# Designing an antibody Fv against a YabP/YqfC family sporulation protein

The target is a YabP/YqfC family sporulation protein from Bacillota.

Target (residues written without a prefix): MQNEIRQSILTLENQSRLALTGVERVDSFSDREIRLTVGGKKARIEGSKLKVLSFSEGSGNFTASGNVDSIRFSQTVKGASHLFK

Starting Fv (heavy chain H:, light chain L:, each numbered sequentially): VH: EVQLQESGPSLVKPSQTLSLTCSVTGDSVDDNDYSWIRKFPGNKLEYMGYIYLFDRARYHPSLKSRISITRDTSKNQHYLQLSSVTTEDTATYYCANNGLAYWGEGTLVTVSA VL: DIVLTQSPATLSVTPGDSVSLSCRASQSIDDDLHWYQQKSHESPRLLIKYADTRLSGIPSRFSGSGSGTDFTLSINSVETEDFGMYFCQQSFDVISTFGGGTKLEIK

Here is the predicted structure of the unmutated complex.
Amino acid sequence: MQNEIRQSILTLENQSRLALTGVERVDSFSDREIRLTVGGKKARIEGSKLKVLSFSEGSGNFTASGNVDSIRFSQTVKGASHLFK
Amino acid sequence: EVQLQESGPSLVKPSQTLSLTCSVTGDSVDDNDYSWIRKFPGNKLEYMGYIYLFDRARYHPSLKSRISITRDTSKNQHYLQLSSVTTEDTATYYCANNGLAYWGEGTLVTVSA
Amino acid sequence: DIVLTQSPATLSVTPGDSVSLSCRASQSIDDDLHWYQQKSHESPRLLIKYADTRLSGIPSRFSGSGSGTDFTLSINSVETEDFGMYFCQQSFDVISTFGGGTKLEIK
């Protein structure tokens, strides 16, 4: 039984400071790209000089800095049921 | 600009632990995640796992019981340990950065009695 | 695991030919598909990320297309330096998988 409350709020200041709530997992990071799981969807942040400033697994609060070029959320259909575990 | 180099033994006996080091220059190992990939004879590539934020790592499920990926930020290095090796672990081992854009030269490890 | 099936296993061509290499995923992976070249005695080289985005320094004769399950790497007018192995890789899962490769060889 999986019960999740999925709320996320994105704040982007001057395309250089990002805060995102509801982050479940940091999947990968680099100075050019950060990948996250947010509310069961994938998020992809692209840019330059990216740094993860903080991440709290308990609260789901995530912050990063750097030059942000784009922020994309996947439209992954979760109906791909019964993939292997 | 970013350079990665694998080092470690080229020959390991069955049942031993394979230990490899990846030395990184031109980047800080705590600013990116880093991966280990191996290429088997016959040109098959396997993504073994990676280390990311807070020294956590994720591993290929088939390796989870015997793999460990760690890092030492003071030396700008990250490490692969693979325990209980068999001849099936004979492969060229690569380290790479996030996105697999920069790869080390690779090091051939032969597991032979 | 997400299985990537590359075809054909081998392509024998003459320099100047144009070719297409196929990668098929066992499930939809959106655009999370990347293409690599590996020549003899070299490390893999990333050519195309996210299905169609060519990395800086990669010749324009390389292009990628596709989304979902079917992906193609195209090489327009193959040059002698292009012979070698080509791999696709998915990053849809946090633990990636690679295709079995296509060998591009001189006819």

All structures and binding effects here are computed predictions, not measurements.

## Round 1

How do H:D30E, H:L53Q and L:D93N compare with the starting design, the first baseline?

Predicted binding is weaker. In CDR-H2, H:L53 nestles against V26, F29 and V52, whereas glutamine only grazes the last two. The other substitutions change little, so putting a polar group on this hydrophobic patch is the likely cost.

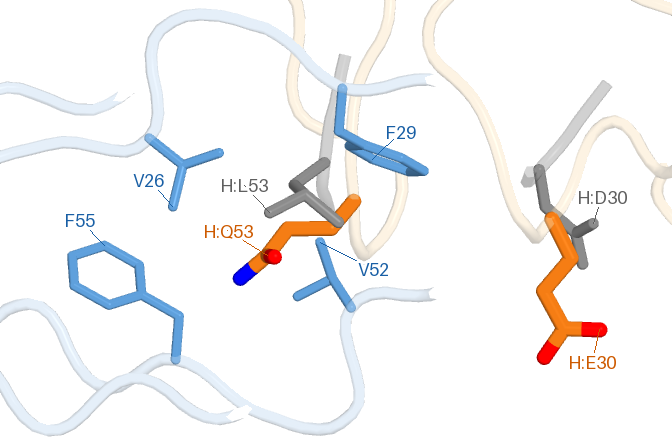
H:L53Q and H:D30E near V26, F29 and V52, with old side chains gray, new ones orange and target residues blue. Only one of the repeated predictions is pictured each time, with dashes for its possible hydrogen bonds; the text counts only contacts that most of the models share.

## Round 2

What follows from H:D33H, H:R58W and L:Y50K?

The variant ranks far worse and cannot be placed reliably. In the baseline, H:D33 pairs backbone to backbone with F29, H:R58 hydrogen-bonds to the V26 and D27 backbone, and L:Y50 bonds to E33 and R35. Disturbing any of these could be responsible.

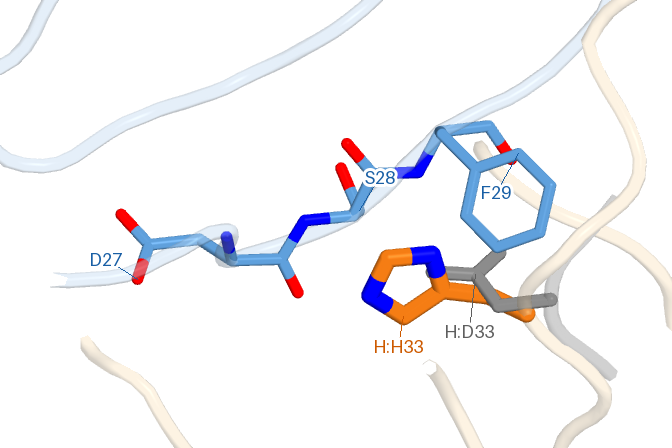
H:D33H overlaid on the baseline pose, beside D27, S28 and F29.

## Round 3

Do H:F54M and H:N98Y make a difference?

Predicted affinity is about the same, so the baseline stays. Methionine skims F55 just as phenylalanine does. In CDR-H3, tyrosine rests on S28, which H:N98 only brushes, with no evident gain.

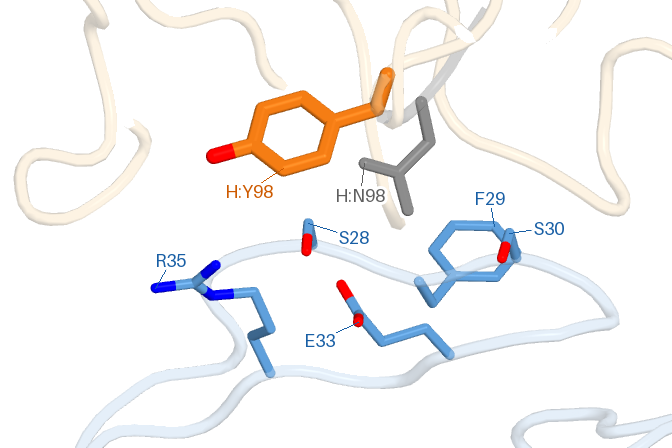
H:N98Y near S28, F29 and S30.

## Round 4

What happens with H:Y50F, H:L53A and L:Y50F?

Predicted binding is much weaker, with no dependable pose. Phenylalanine lacks the hydroxyl that links H:Y50 to the D27 backbone and L:Y50 to E33 and R35, while alanine offers little to the hydrophobic patch. Their separate costs are unknown.

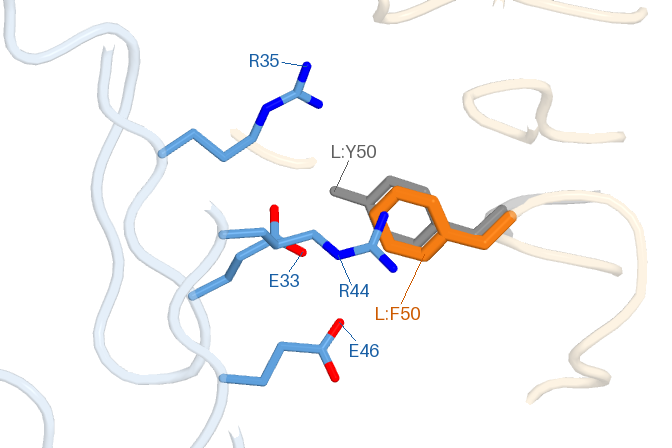
L:Y50F overlaid on the baseline pose, among E33, R35 and R44.

## Round 5

Where do H:R58F, L:Y50H and L:S91V rank?

They rank far worse, and the placement is uncertain. Phenylalanine cannot donate H:R58's hydrogen bonds, histidine is shorter than L:Y50, and valine lacks the hydroxyl that L:S91 in CDR-L3 offers R35. Lost polar contacts plausibly contribute.

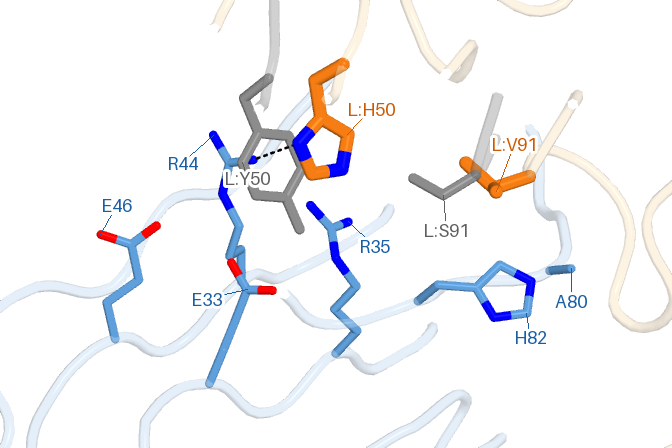
L:Y50H and L:S91V near E33, R35 and R44.

## Round 6

How does the Fv fare with H:Y50F, L:D30N and L:Y50R?

Predicted affinity is far lower, and no trustworthy complex emerges. Both tyrosines lose their hydroxyls, and L:D30, which bonds to T76, loses its charge. Arginine at L:50 might also be repelled by R35 and R44.

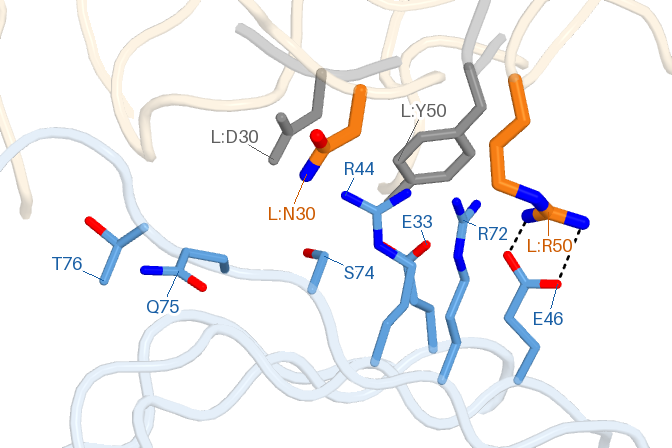
L:Y50R and L:D30N near E33, R44 and T76.

## Round 7

What is the effect of H:D31N with L:F92W?

Predicted binding is stronger, and this becomes the baseline. H:N31 gives up a salt bridge with K51 and lightly touches F29 through D31. L:W92 keeps the backbone hydrogen bond and packing with K42 but leaves T76, while L:D30 gains a salt bridge with R72. The larger ring or one less acid near the target's D31 may help, though neither substitution is isolated.

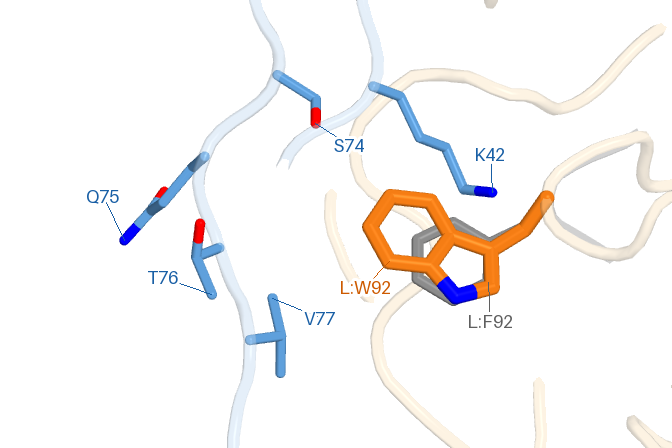
L:F92W beside K42 and T76.

## Round 8

What do H:F54I and H:R56H do in CDR-H2?

The pair ranks much worse. Isoleucine loses the faint contact with F55, and the short, mostly neutral histidine drops H:R56's salt bridge with E57. H:L53 also leaves V26 and H:R58 loses its backbone bonds, suggesting that the whole loop loosens.

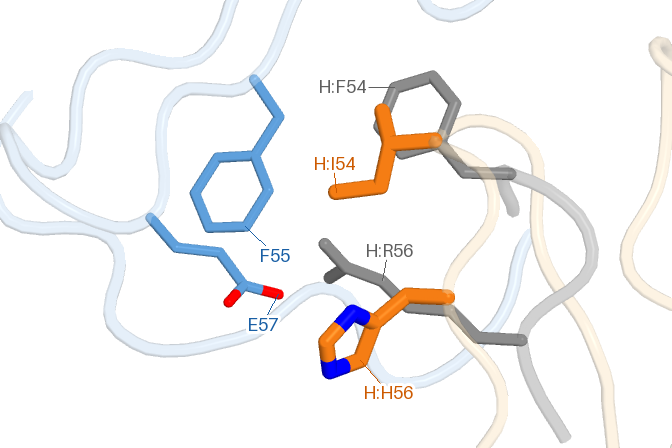
H:R56H and H:F54I near F55 and E57.

## Round 9

How do H:G99L, H:A101E and L:V94L perform?

Predicted affinity is higher, and all three enter the baseline. Two previously unengaged CDR-H3 positions now reach the target: H:L99 lies against E33, and H:E101 forms a salt bridge with R32. L:L94 extends valine's contact with D27 to R25. Each longer side chain may contribute.

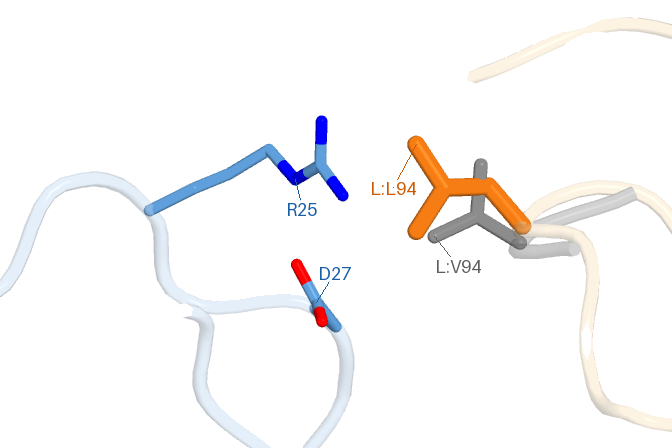
L:V94L beside R25 and D27.

## Round 10

What comes of H:N32D, H:F54K and L:Y50L?

Predicted binding is far weaker, without a credible pose. H:N32 normally bonds to the backbone of the target's D31, so an acid there may be repelled. Leucine cannot replace L:Y50's hydrogen bond to E33, and lysine adds charge near hydrophobic F55.

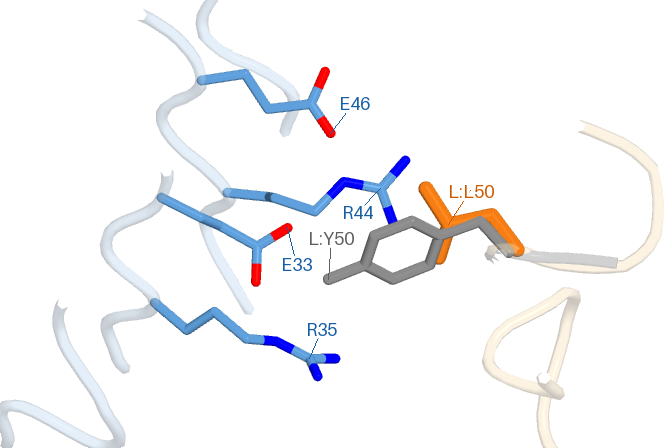
L:Y50L overlaid on the baseline pose, near E33, R35 and R44.

## Round 11

How do H:D33Y, H:Y50H and H:N98K compare with the baseline?

They rank far worse. The pose shifts: H:Y33 lies along D27 through F29 and bonds to V26, but the backbone pairing with F29 disappears. H:H50 loses the bond to D27, and H:K98 loses asparagine's bond to F29. Bulk at H:33 may push the partners out of register.

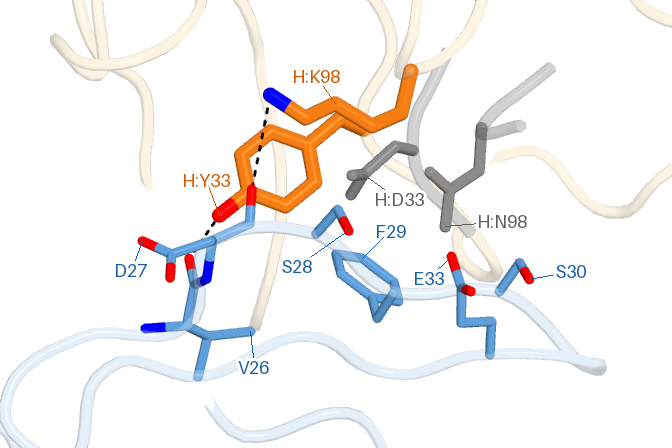
H:D33Y and H:N98K along V26 through S30.

## Round 12

What results from H:N31V, H:E101Q and L:L94R?

Predicted affinity is lower. H:V31 remains peripheral, but neutral H:Q101 loses the salt bridge with R32. L:R94 puts positive charge beside R25, and H:R58 loses its bonds to V26 and D27. Either charge change could explain the decline.

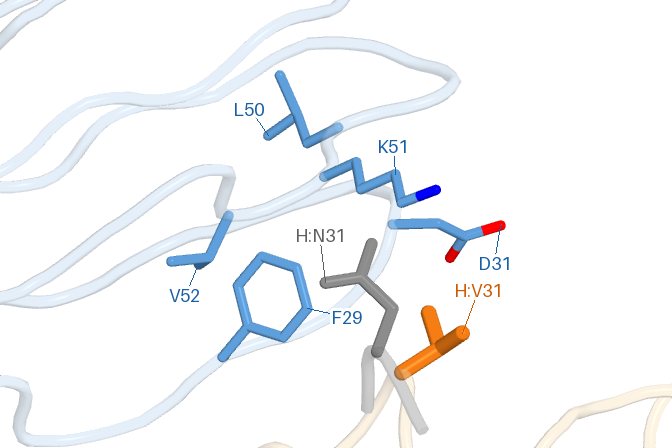
H:N31V near F29, D31 and K51.

## Round 13

Where does H:L99I with L:D32R leave the design?

It ranks much worse, with no reliable placement. L:D32 in CDR-L1 forms a salt bridge with R44, so arginine would replace attraction with repulsion. That seems likelier to matter than reshaping the leucine against E33, though the two are not separated.

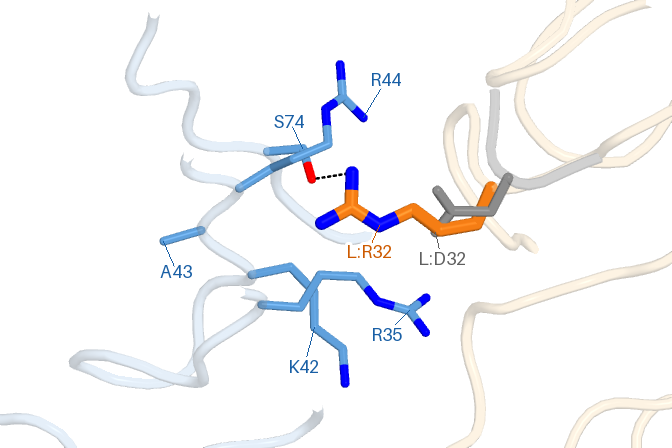
L:D32R near R35, K42 and R44.

## Round 14

Do H:N98S and L:D93E shift the prediction?

Predicted binding is essentially unchanged, and the baseline stands. Serine gives up H:N98's hydrogen bond to the F29 backbone, suggesting that this bond is dispensable. L:E93 newly reaches K42 and K78, but only just.

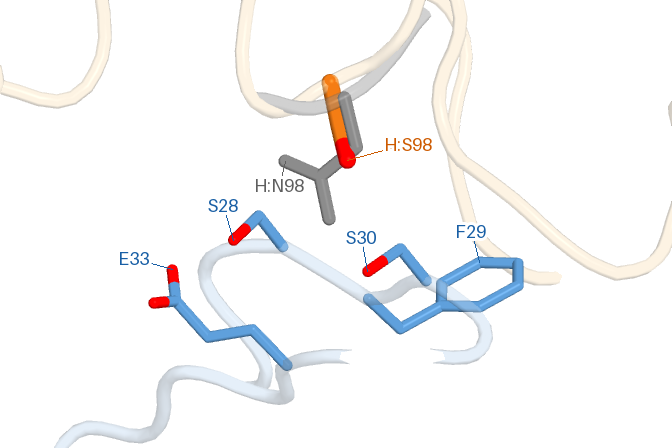
H:N98S near S28, F29 and S30.

## Round 15

What about H:D33S together with H:N98S?

The variant ranks about level and is not carried forward. H:S33 keeps the backbone pairing with F29 and the contact with S28, so the acid appears unnecessary. H:S98 loses its bond to F29, and gains elsewhere, such as H:Y102 bonding to R32, may offset scattered losses.

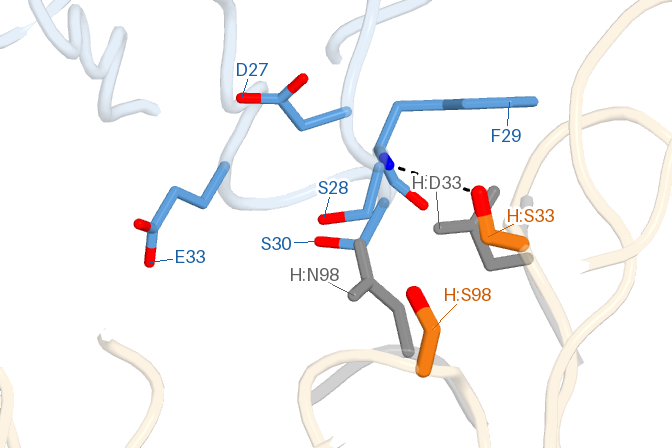
H:D33S and H:N98S beside S28, F29 and S30.

## Round 16

How do H:N31E, H:N98S and L:D30E fare?

Predicted affinity holds steady, as does the baseline. H:E31 stays marginal, and H:S98 again drops the F29 bond. L:E30 trades the R72 salt bridge for contact with S74 and hydrogen bonds to Q75 and T76, apparently an even exchange.

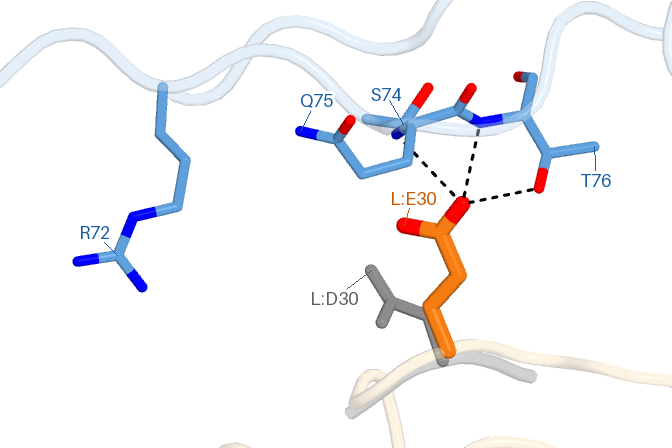
L:D30E near R72, S74, Q75 and T76.

## Round 17

What is the outcome of H:L99Y and L:Y50K?

Predicted binding is much weaker. In a shifted pose, H:Y99 contacts S30 through R32 instead of E33. L:K50 forms a salt bridge with E46, but loses tyrosine's hold on E33 and sits near positive R44 and R72. The new contacts seem unable to repay those costs.

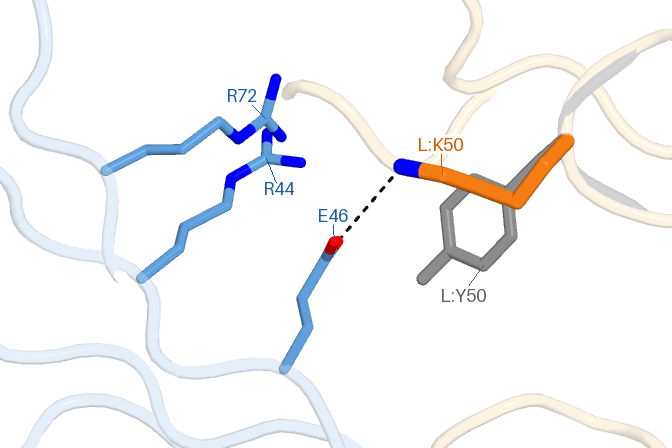
L:Y50K near R44, E46 and R72, with the baseline binder overlaid on the new pose.

## Round 18

How do H:D33S, H:N98S and L:L55E rank?

They rank better and form the new baseline. H:S33 preserves the F29 pairing, while H:S98 makes only light contact. In CDR-L2, L:E55 forms a salt bridge with R32 where leucine had no lasting contact, although H:E101 loses its own. The serines alone make no difference in round 15, so the gain points to L:L55E, at least alongside them.

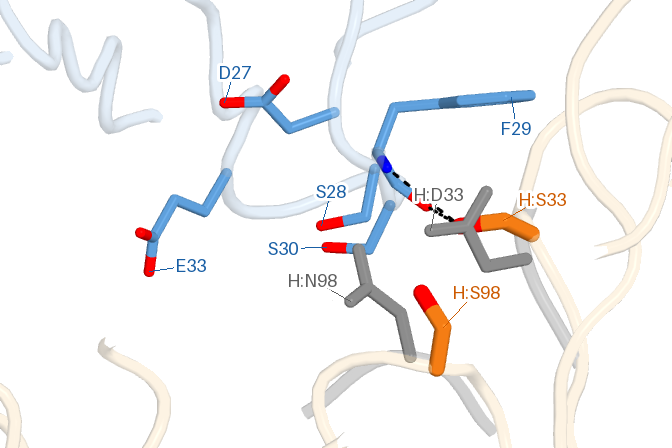
H:D33S and H:N98S near S28, F29 and S30.

## The final design

The best design overall combines the substitutions of rounds 7, 9 and 18. It ranks far better than the start, and its interface is predicted with confidence.

Final Fv: VH: EVQLQESGPSLVKPSQTLSLTCSVTGDSVDNNSYSWIRKFPGNKLEYMGYIYLFDRARYHPSLKSRISITRDTSKNQHYLQLSSVTTEDTATYYCANSLLEYWGEGTLVTVSA VL: DIVLTQSPATLSVTPGDSVSLSCRASQSIDDDLHWYQQKSHESPRLLIKYADTRESGIPSRFSGSGSGTDFTLSINSVETEDFGMYFCQQSWDLISTFGGGTKLEIK

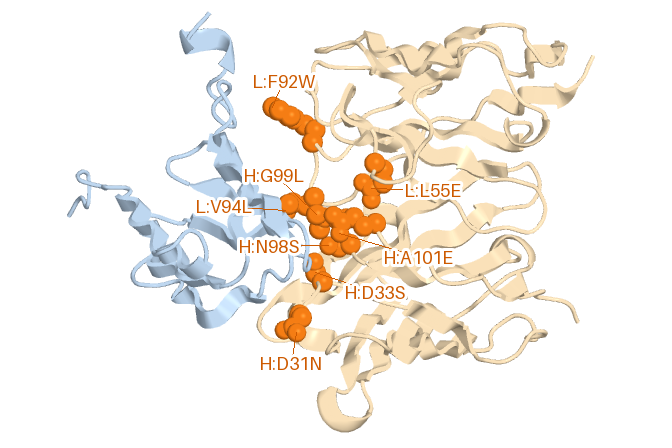
The final complex, with the target pale blue, the binder pale orange and side chains that differ from the start as orange spheres.

## What this target wants

Along the strand from R25 to F29, the predictions favor hydrogen bonds to the target's backbone, supplied by H:Y50, H:R58 and a small residue at H:33. Nearby, they favor leucine at H:53 for the V26, F29 and V52 patch, and arginine at H:56 for E57. Leucines at H:99 and L:94 add packing, and L:W92 rests against K42.

Basic target residues favor acidic partners: L:D31 and L:D32 for R44 and K42, and L:E55 for R32, with H:E101 alongside. Tyrosine looks best at L:50, where its ring meets E33 and R44 and its hydroxyl bonds to E33 and R35. Every variant replacing it ranks far worse, though each carries other substitutions too.

The predictions argue against positive charge facing R25 at L:94 or R44 at L:32, bulk at H:33, a polar or tiny residue at H:53, and removing either position 50 hydroxyl. H:31, H:98 and L:93 appear more forgiving.